Side-chain replacements in a minibinder against a bacterial glutaredoxin

The site on this bacterial glutaredoxin posed a mixed chemical problem. Its loops and helices presented aromatic rings, glycines with exposed backbone, and positively charged side chains, so a binder had to cover nonpolar surface while accommodating the polar groups beside it.

Target sequence: MAEIEMYTKGFCGYCFAAKRLLKKKSLPFTEVPIDRDPGLREEMIQRSGRFTVPQIFINGQPIGGYTEISSLEQSGQLDILLTAE

Starting binder, a helical miniprotein of 85 residues: SLARMIAETLRAILAGSDSLDEKVRELLRAIRSERELRRFMRLYRRAAPRVAREMGKESEEHREMLEYMFRESVRRIREQLRRMQ

The predicted pose of the binder on its target:
Amino acid sequence: MAEIEMYTKGFCGYCFAAKRLLKKKSLPFTEVPIDRDPGLREEMIQRSGRFTVPQIFINGQPIGGYTEISSLEQSGQLDILLTAE
Amino acid sequence: SLARMIAETLRAILAGSDSLDEKVRELLRAIRSERELRRFMRLYRRAAPRVAREMGKESEEHREMLEYMFRESVRRIREQLRRMQ
Repeated sequence: MAEIEMYTKGFCGYCFAAKRLLKKKSLPFTEVPIDRDPGLREEMIQRSGRFTVPQIFINGQPIGGYTEISSLEQSGQLDILLTAE
Repeated sequence: SLARMIAETLRAILAGSDSLDEKVRELLRAIRSERELRRFMRLYRRAAPRVAREMGKESEEHREMLEYMFRESVRRIREQLRRMQ
């Protein structure tokens, strides 16, 4: 079973969109809110190389944000990625 | 002005911009009463579809995202107003 992590902020439209995509597919994920935790924000930057939210990881691999996971879903690649491990 | 700040915040939301945090802080500092909150609510509702059209971001997901951000904005403003008492 693939592990999905998402770094988020509460005031983040594309975080909402990314979570909605995963929920519609019934895909569980761990949310890592960074709003008041500079250490978690730095961790996100170190792991992804990016400083914006959302940042999504599947089995520890950085996927990117909403644009990237939405593209994977539209092409059918997300299901393949989640089953290939 | 409040209208300008709202339009800039909407653009930052739809762009997924790193500047969103700064825009939100500026906006929250500007709204210091229930009367100003009600004005914010009217102005946001009016500006959101216009800015979305200007940016070519009028999908169902974008509309839902802007509605989420509206509710989250109102929640934060009300929390701030409560703290001022």

All structures and effects on binding here were a prediction model's estimates, presumably reasonable but never measured.

At the start, binder Leu20 and Val24 in helix 2 and Met69, Glu72 and Arg76 in helix 4 surrounded target Phe11. Binder Leu14, Lys57, His62 and Met65 met target Tyr14, while binder Asp21 and Glu64 formed salt bridges with target Lys9 and Arg20, respectively. Each design was made from, and compared with, the best one so far, called the incumbent. Residues below belong to the binder unless assigned to the target.

1. The M65L design's affinity was estimated to be far lower than that of the starting binder. Met65, in helix 4, had lain against target Gly13 and Tyr14, and with leucine no reliable binding arrangement emerged. Leucine is similarly hydrophobic, so its forked end may have fitted this surface less well than the slender methionine chain.

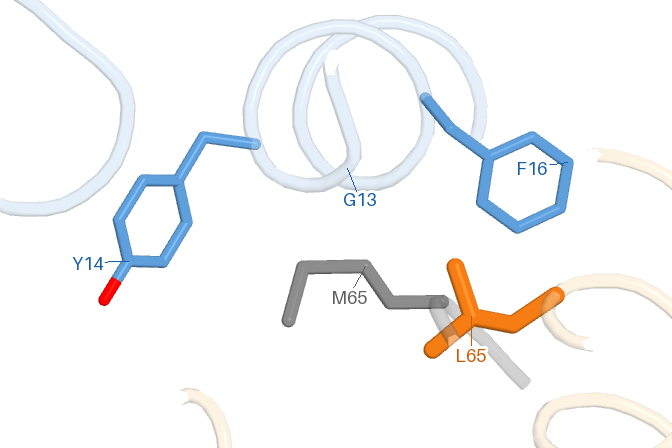
M65L is shown beside target Gly13, Tyr14 and Phe16, with the old side chain gray, the new one orange and the target's residues blue. Dashes in these pictures mark polar contacts in a single prediction; the text goes by what most predictions agree on, which may be fewer bonds.

2. After L20M, D21Y, K57Y and Y68F, the binder was predicted to bind more loosely. Position 20 let go of target Phe11, position 21 lost its salt bridge to target Lys9, and loop position 57 lost its hydrogen bond to target Tyr14. Phe68 rested on target Gly13 and Phe16 but lacked the hydroxyl to bond with the backbone of target Gly10. Asp18 also left target Phe51. No single replacement could be blamed.

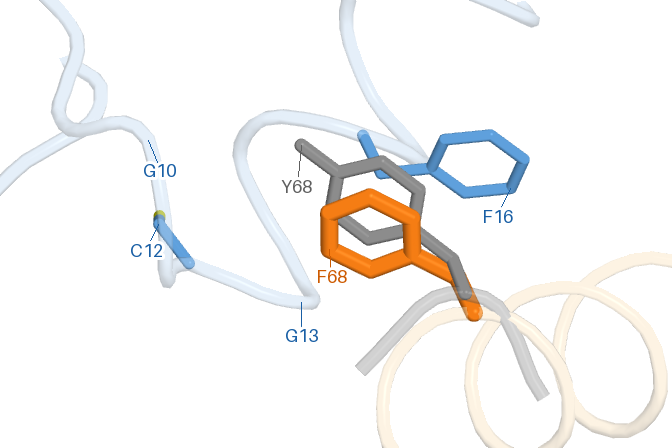
Y68F is shown with target Gly10, Cys12, Gly13 and Phe16.

3. The H62L design's predicted affinity increased. In helix 4, a hydrogen bond to target Tyr14 gave way to nonpolar contact with the same residue. Leucine against an aromatic ring may have compensated for the contacts lost elsewhere, those of Asp18, Lys57 and Met69 with target Phe51, Tyr14 and Cys12, respectively. This design became the incumbent.

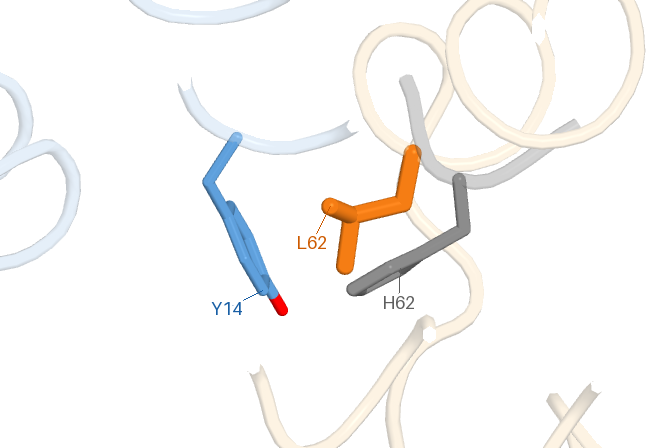
H62L is shown with target Tyr14.

4. Note: M65I was expected to weaken the complex greatly. Isoleucine kept the contacts with target Gly13 and Tyr14 and added target Ala17, while neighbouring Glu64 lost a salt bridge that it made to target Lys24 in the incumbent. The branched side chain may have disturbed its neighbours, although the contacts hardly explained so large a drop.

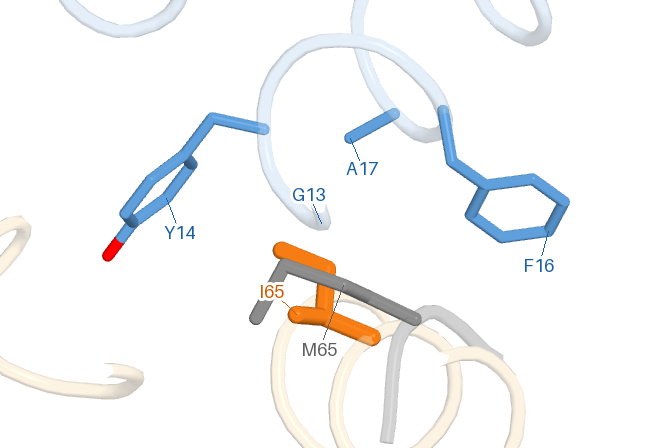
M65I is shown with target Gly13, Tyr14, Phe16 and Ala17.

5. Summary for G16F, Y68V, M69Y and R76V: a large predicted setback. Tyr68 had covered target Phe16, Met69 target Phe11 and Gly13, and Arg76 target Phe11, whereas loop residue Gly16 had only grazed target Tyr14. The variant could not be placed on the target with confidence. Reshaping so much of helix 4 plausibly spoiled the fit, though losing a flexible loop glycine could also have mattered.

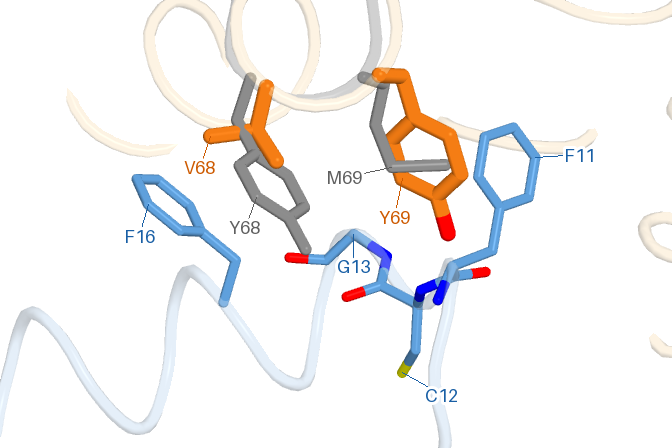
M69Y and Y68V are laid onto the earlier design's pose beside target Phe11, Cys12, Gly13 and Phe16.

6. The M41E design's affinity was estimated to be far below the incumbent's. Neither residue at this helix 3 position made a lasting contact with the target, and a new salt bridge from Glu61 to target Lys24 did not explain the loss. One possibility was that a charge in place of methionine unsettled the packing of the binder's own helices.

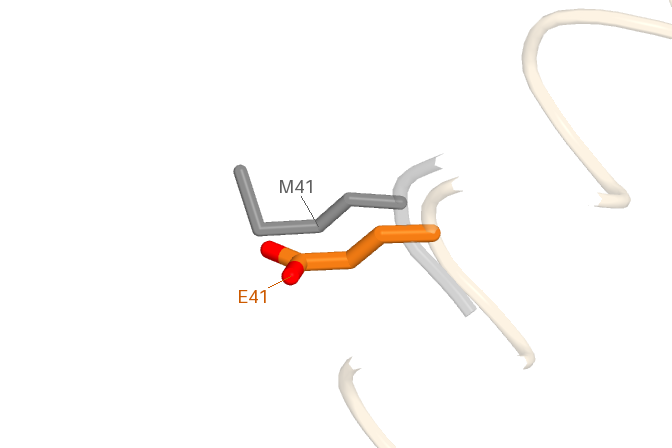
M41E is shown, with no target residue near enough to be drawn.

7. After V24Y, the binder was expected to hold the target less tightly. Tyrosine lay against target Phe11 as valine had, so the contacts gave no clear cause. An aromatic ring facing another was evidently no guarantee of a gain.

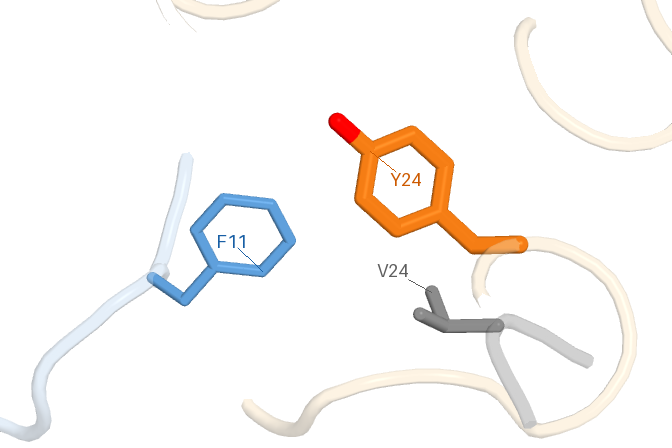
V24Y is shown with target Phe11.

8. The E72H design's computed affinity decreased. Histidine took over the glutamate's contact with target Phe11, but Arg76, one helical turn away, lost its own. Glutamate and arginine at this spacing often pair, so Glu72 may have helped hold Arg76 against the ring.

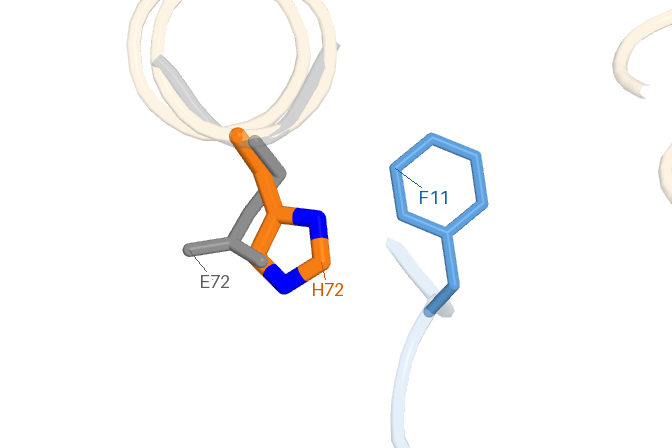
E72H is shown with target Phe11.

9. Note: I13V was expected to weaken the complex severely. Ile13, in helix 1, had only brushed target Tyr14, and valine only brushed target Gly13, yet the binder shifted on the target. Leu14 and Leu62 lost their contacts with target Tyr14, and Glu64 no longer lay along target Arg20. Instead, Thr9 and Leu27 met target Phe11, and Leu28 met target Arg36. So large a response to one missing carbon suggested that Ile13 supported the shape of the binding face.

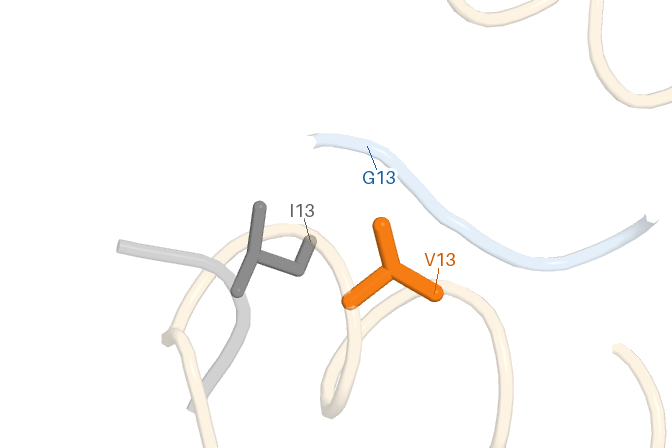
I13V is shown with target Gly13.

10. Summary for V24N: a predicted improvement. Asparagine stayed against target Phe11, and Met69 regained its contact with target Cys12. A small adjustment around this target loop may have helped, but the contacts did not show why an amide outperformed valine. The new incumbent carried V24N and H62L.

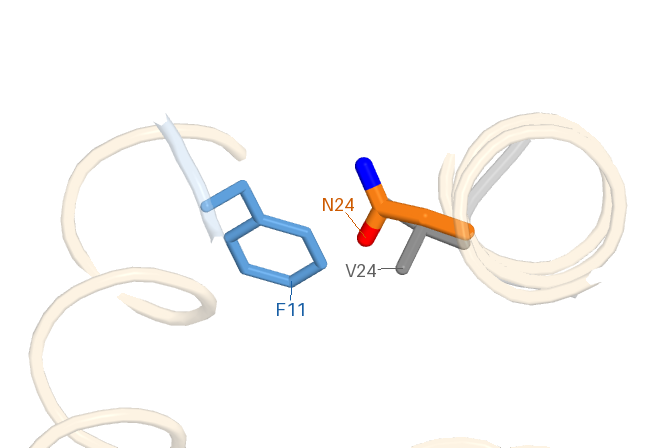
V24N is shown with target Phe11.

11. With N24F, E61P, L62H and E64L, affinity was estimated to be higher than the incumbent's. Phe24 kept the contact with target Phe11, and Pro61, like the glutamate before it, scarcely reached target Tyr66. The restored His62 both lay against target Tyr14 and hydrogen-bonded to it. Leu64 gave up the salt bridges to target Arg20 and Lys24 but still rested on that arginine, which now paired with Glu60. Tyr68 regained its bond to the backbone of target Gly10. The gain belonged to the set as a whole, and all four replacements were carried forward.

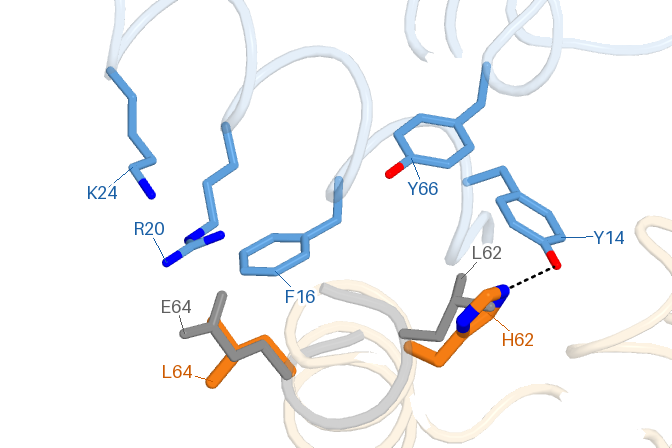
E64L and L62H are shown with target Tyr14, Phe16, Arg20, Lys24 and Tyr66.

12. After F24E, the binder was predicted to bind far more loosely. Phe24 had sat against target Phe11, and with glutamate no dependable complex was obtained. Since neutral asparagine had been accepted here, the cost of burying a charge seemed a likelier cause than polarity alone.

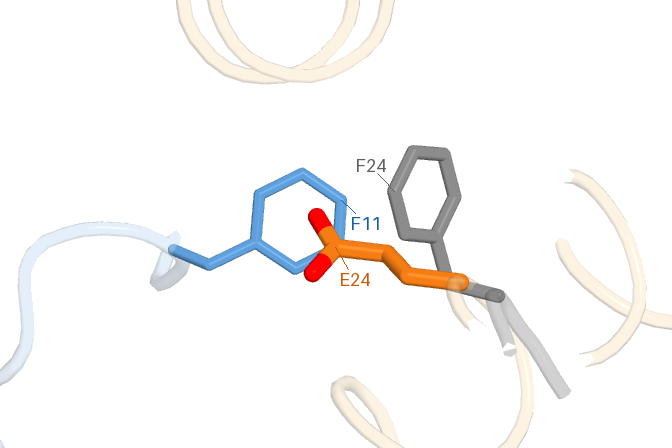
F24E is laid onto the earlier design's pose beside target Phe11.

13. The Y68L design's modelled affinity fell sharply. Leucine touched target Phe16, Ala17 and Arg20 but could not reproduce the hydrogen bond to target Gly10. Glu60 lost its salt bridge to target Arg20, and His62 its hydrogen bond to target Tyr14. Asp18 replaced Asp21 as the partner of target Lys9, and Pro61 gained packing and a backbone hydrogen bond with target Tyr66. These scattered changes suggested that tyrosine helped align the interface.

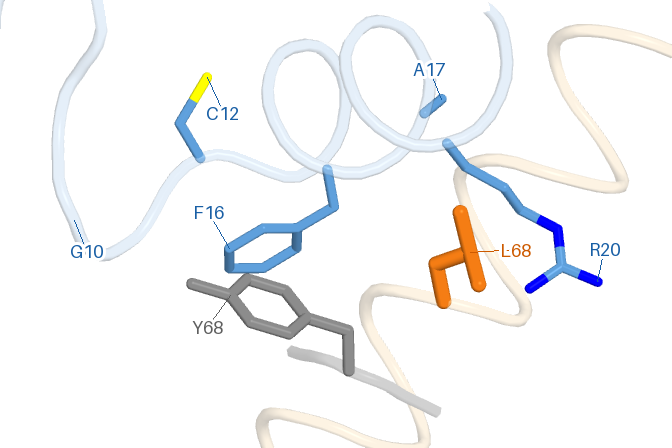
Y68L is shown with target Gly10, Cys12, Phe16, Ala17 and Arg20.

14. Note: I13V, L14Y, M65F and S73A together were expected to weaken the complex greatly. The Leu14 backbone had bonded to target Tyr14 and Met65 had covered target Gly13 and Tyr14, while Ile13 and Ser73 had been marginal contacts. The variant found no convincing placement. I13V had been very damaging alone in design 9 and may have sufficed, although the new rings could also have crowded the site.

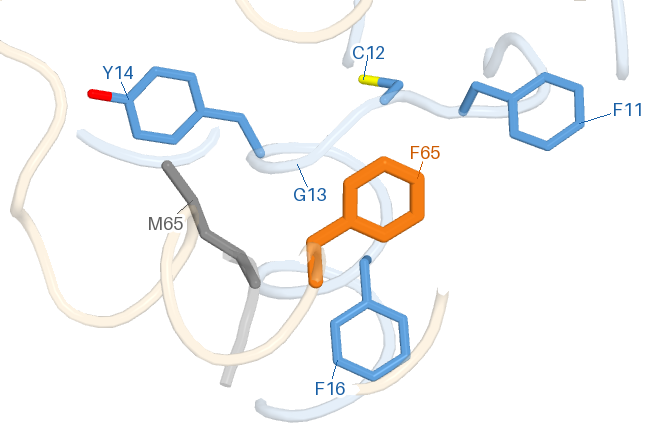
M65F is shown with target Phe11, Cys12, Gly13, Tyr14 and Phe16.

15. Summary for I13H, L14V, A15K and L20A: a major predicted setback. His13 reached target Cys12 and bonded to the backbone of target Gly13, but Val14 lost the backbone bond to target Tyr14, Lys15 made no steady contact, and Ala20 fell short of target Phe11. The binder moved, bringing Phe24, Arg25 and Pro61 to target Phe16, Phe11 and Tyr66, respectively. These additions apparently did not repay the further losses, as Glu60 and Leu64 left target Arg20 and Tyr68 lost its bond to target Gly10.

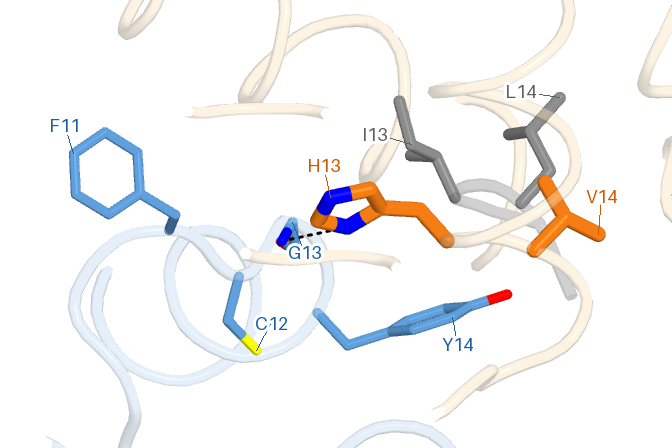
I13H and L14V are shown with target Phe11, Cys12, Gly13 and Tyr14.

16. The E60F design's affinity was estimated to be close to the incumbent's. The salt bridge from helix 4 to target Arg20 gave way to a glancing contact. Exposed ion pairs often contribute little because water competes for both partners, which may have applied here. Glu60 was retained.

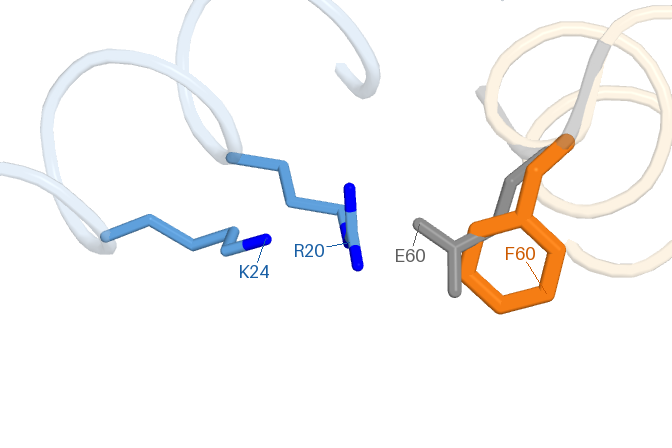
E60F is shown with target Arg20 and Lys24.

17. After M65I, this incumbent was predicted to bind about as before. Isoleucine again added target Ala17 to the contacts with target Gly13 and Tyr14, but unlike in design 4, nothing was lost elsewhere. Its cost apparently depended on the surrounding sequence, perhaps because position 64 no longer had a salt bridge to lose. Met65 was retained.

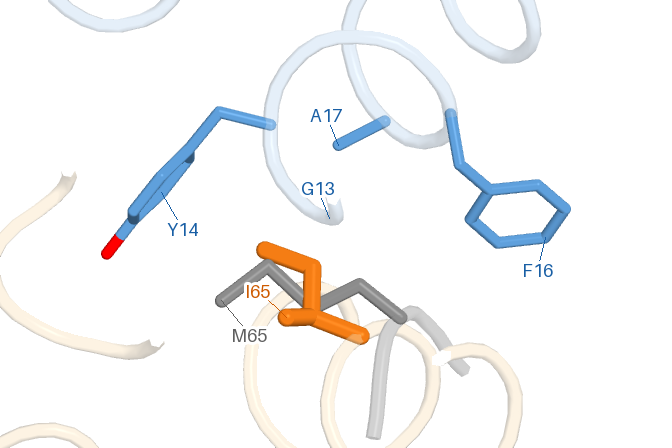
M65I is shown with target Gly13, Tyr14, Phe16 and Ala17.

18. The I13V design's predicted affinity decreased steeply from that of this incumbent. Although Ile13 only skimmed target Tyr14, shortening it left no trustworthy binding arrangement. Together with design 9, this pointed to a structural role that held in both backgrounds.

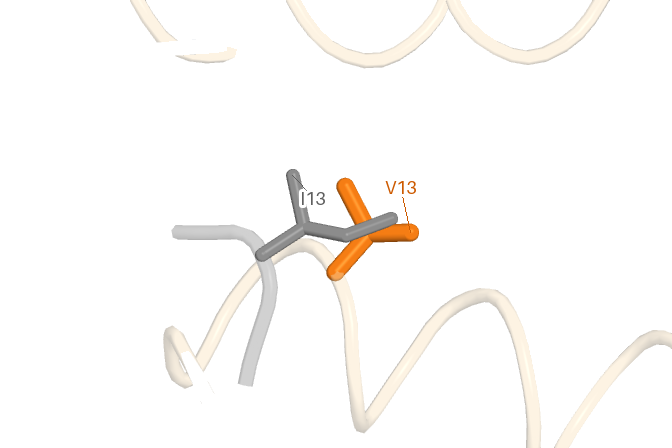
I13V is shown, with no target residue near enough to be drawn.

19. Note: E60K was expected to leave the strength of the complex essentially unchanged. Lysine removed the salt bridge and put a positive charge near target Arg20. Tolerance of even a charge reversal agreed with design 16 and suggested a solvated edge position. The incumbent stayed.

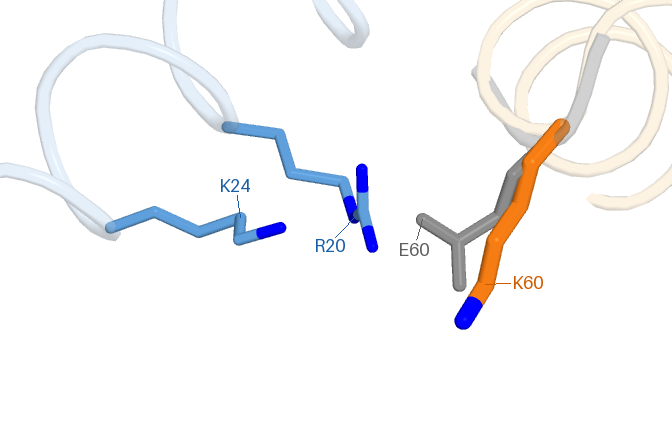
E60K is shown with target Arg20 and Lys24.

Design 11 was the best overall and was predicted to bind far better than the start. It differed from the start by V24F, E61P and E64L, position 62 having returned to histidine.

Final sequence: SLARMIAETLRAILAGSDSLDEKFRELLRAIRSERELRRFMRLYRRAAPRVAREMGKESEPHRLMLEYMFRESVRRIREQLRRMQ

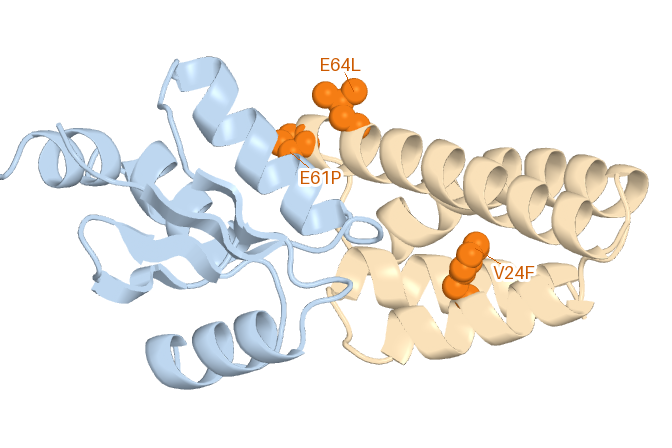
The whole final complex is shown with the target pale blue, the binder pale orange and the side chains that differ from the start as orange spheres.

The predictions favored a binder that enclosed target Phe11 with Leu20, Phe24, Met69, Glu72 and Arg76. Position 24 did well with asparagine or, alongside other replacements, phenylalanine. Around target Gly13 and Tyr14, the favored features were a backbone hydrogen bond from Leu14, histidine or leucine packing at 62, and methionine at 65, where isoleucine was tolerated in only one background. Tyrosine suited position 68, covering target Phe16 while bonding to target Gly10. At the charged edge, the best design paired Asp21 with target Lys9 and laid Leu64 along target Arg20, while the charge at 60 mattered little. The predictions argued against glutamate or tyrosine at 24, leucine at 65 or 68, and histidine at 72. They also favored keeping the hydrophobic Ile13 and Met41, whose replacement was costly even though they had little or no contact with the target.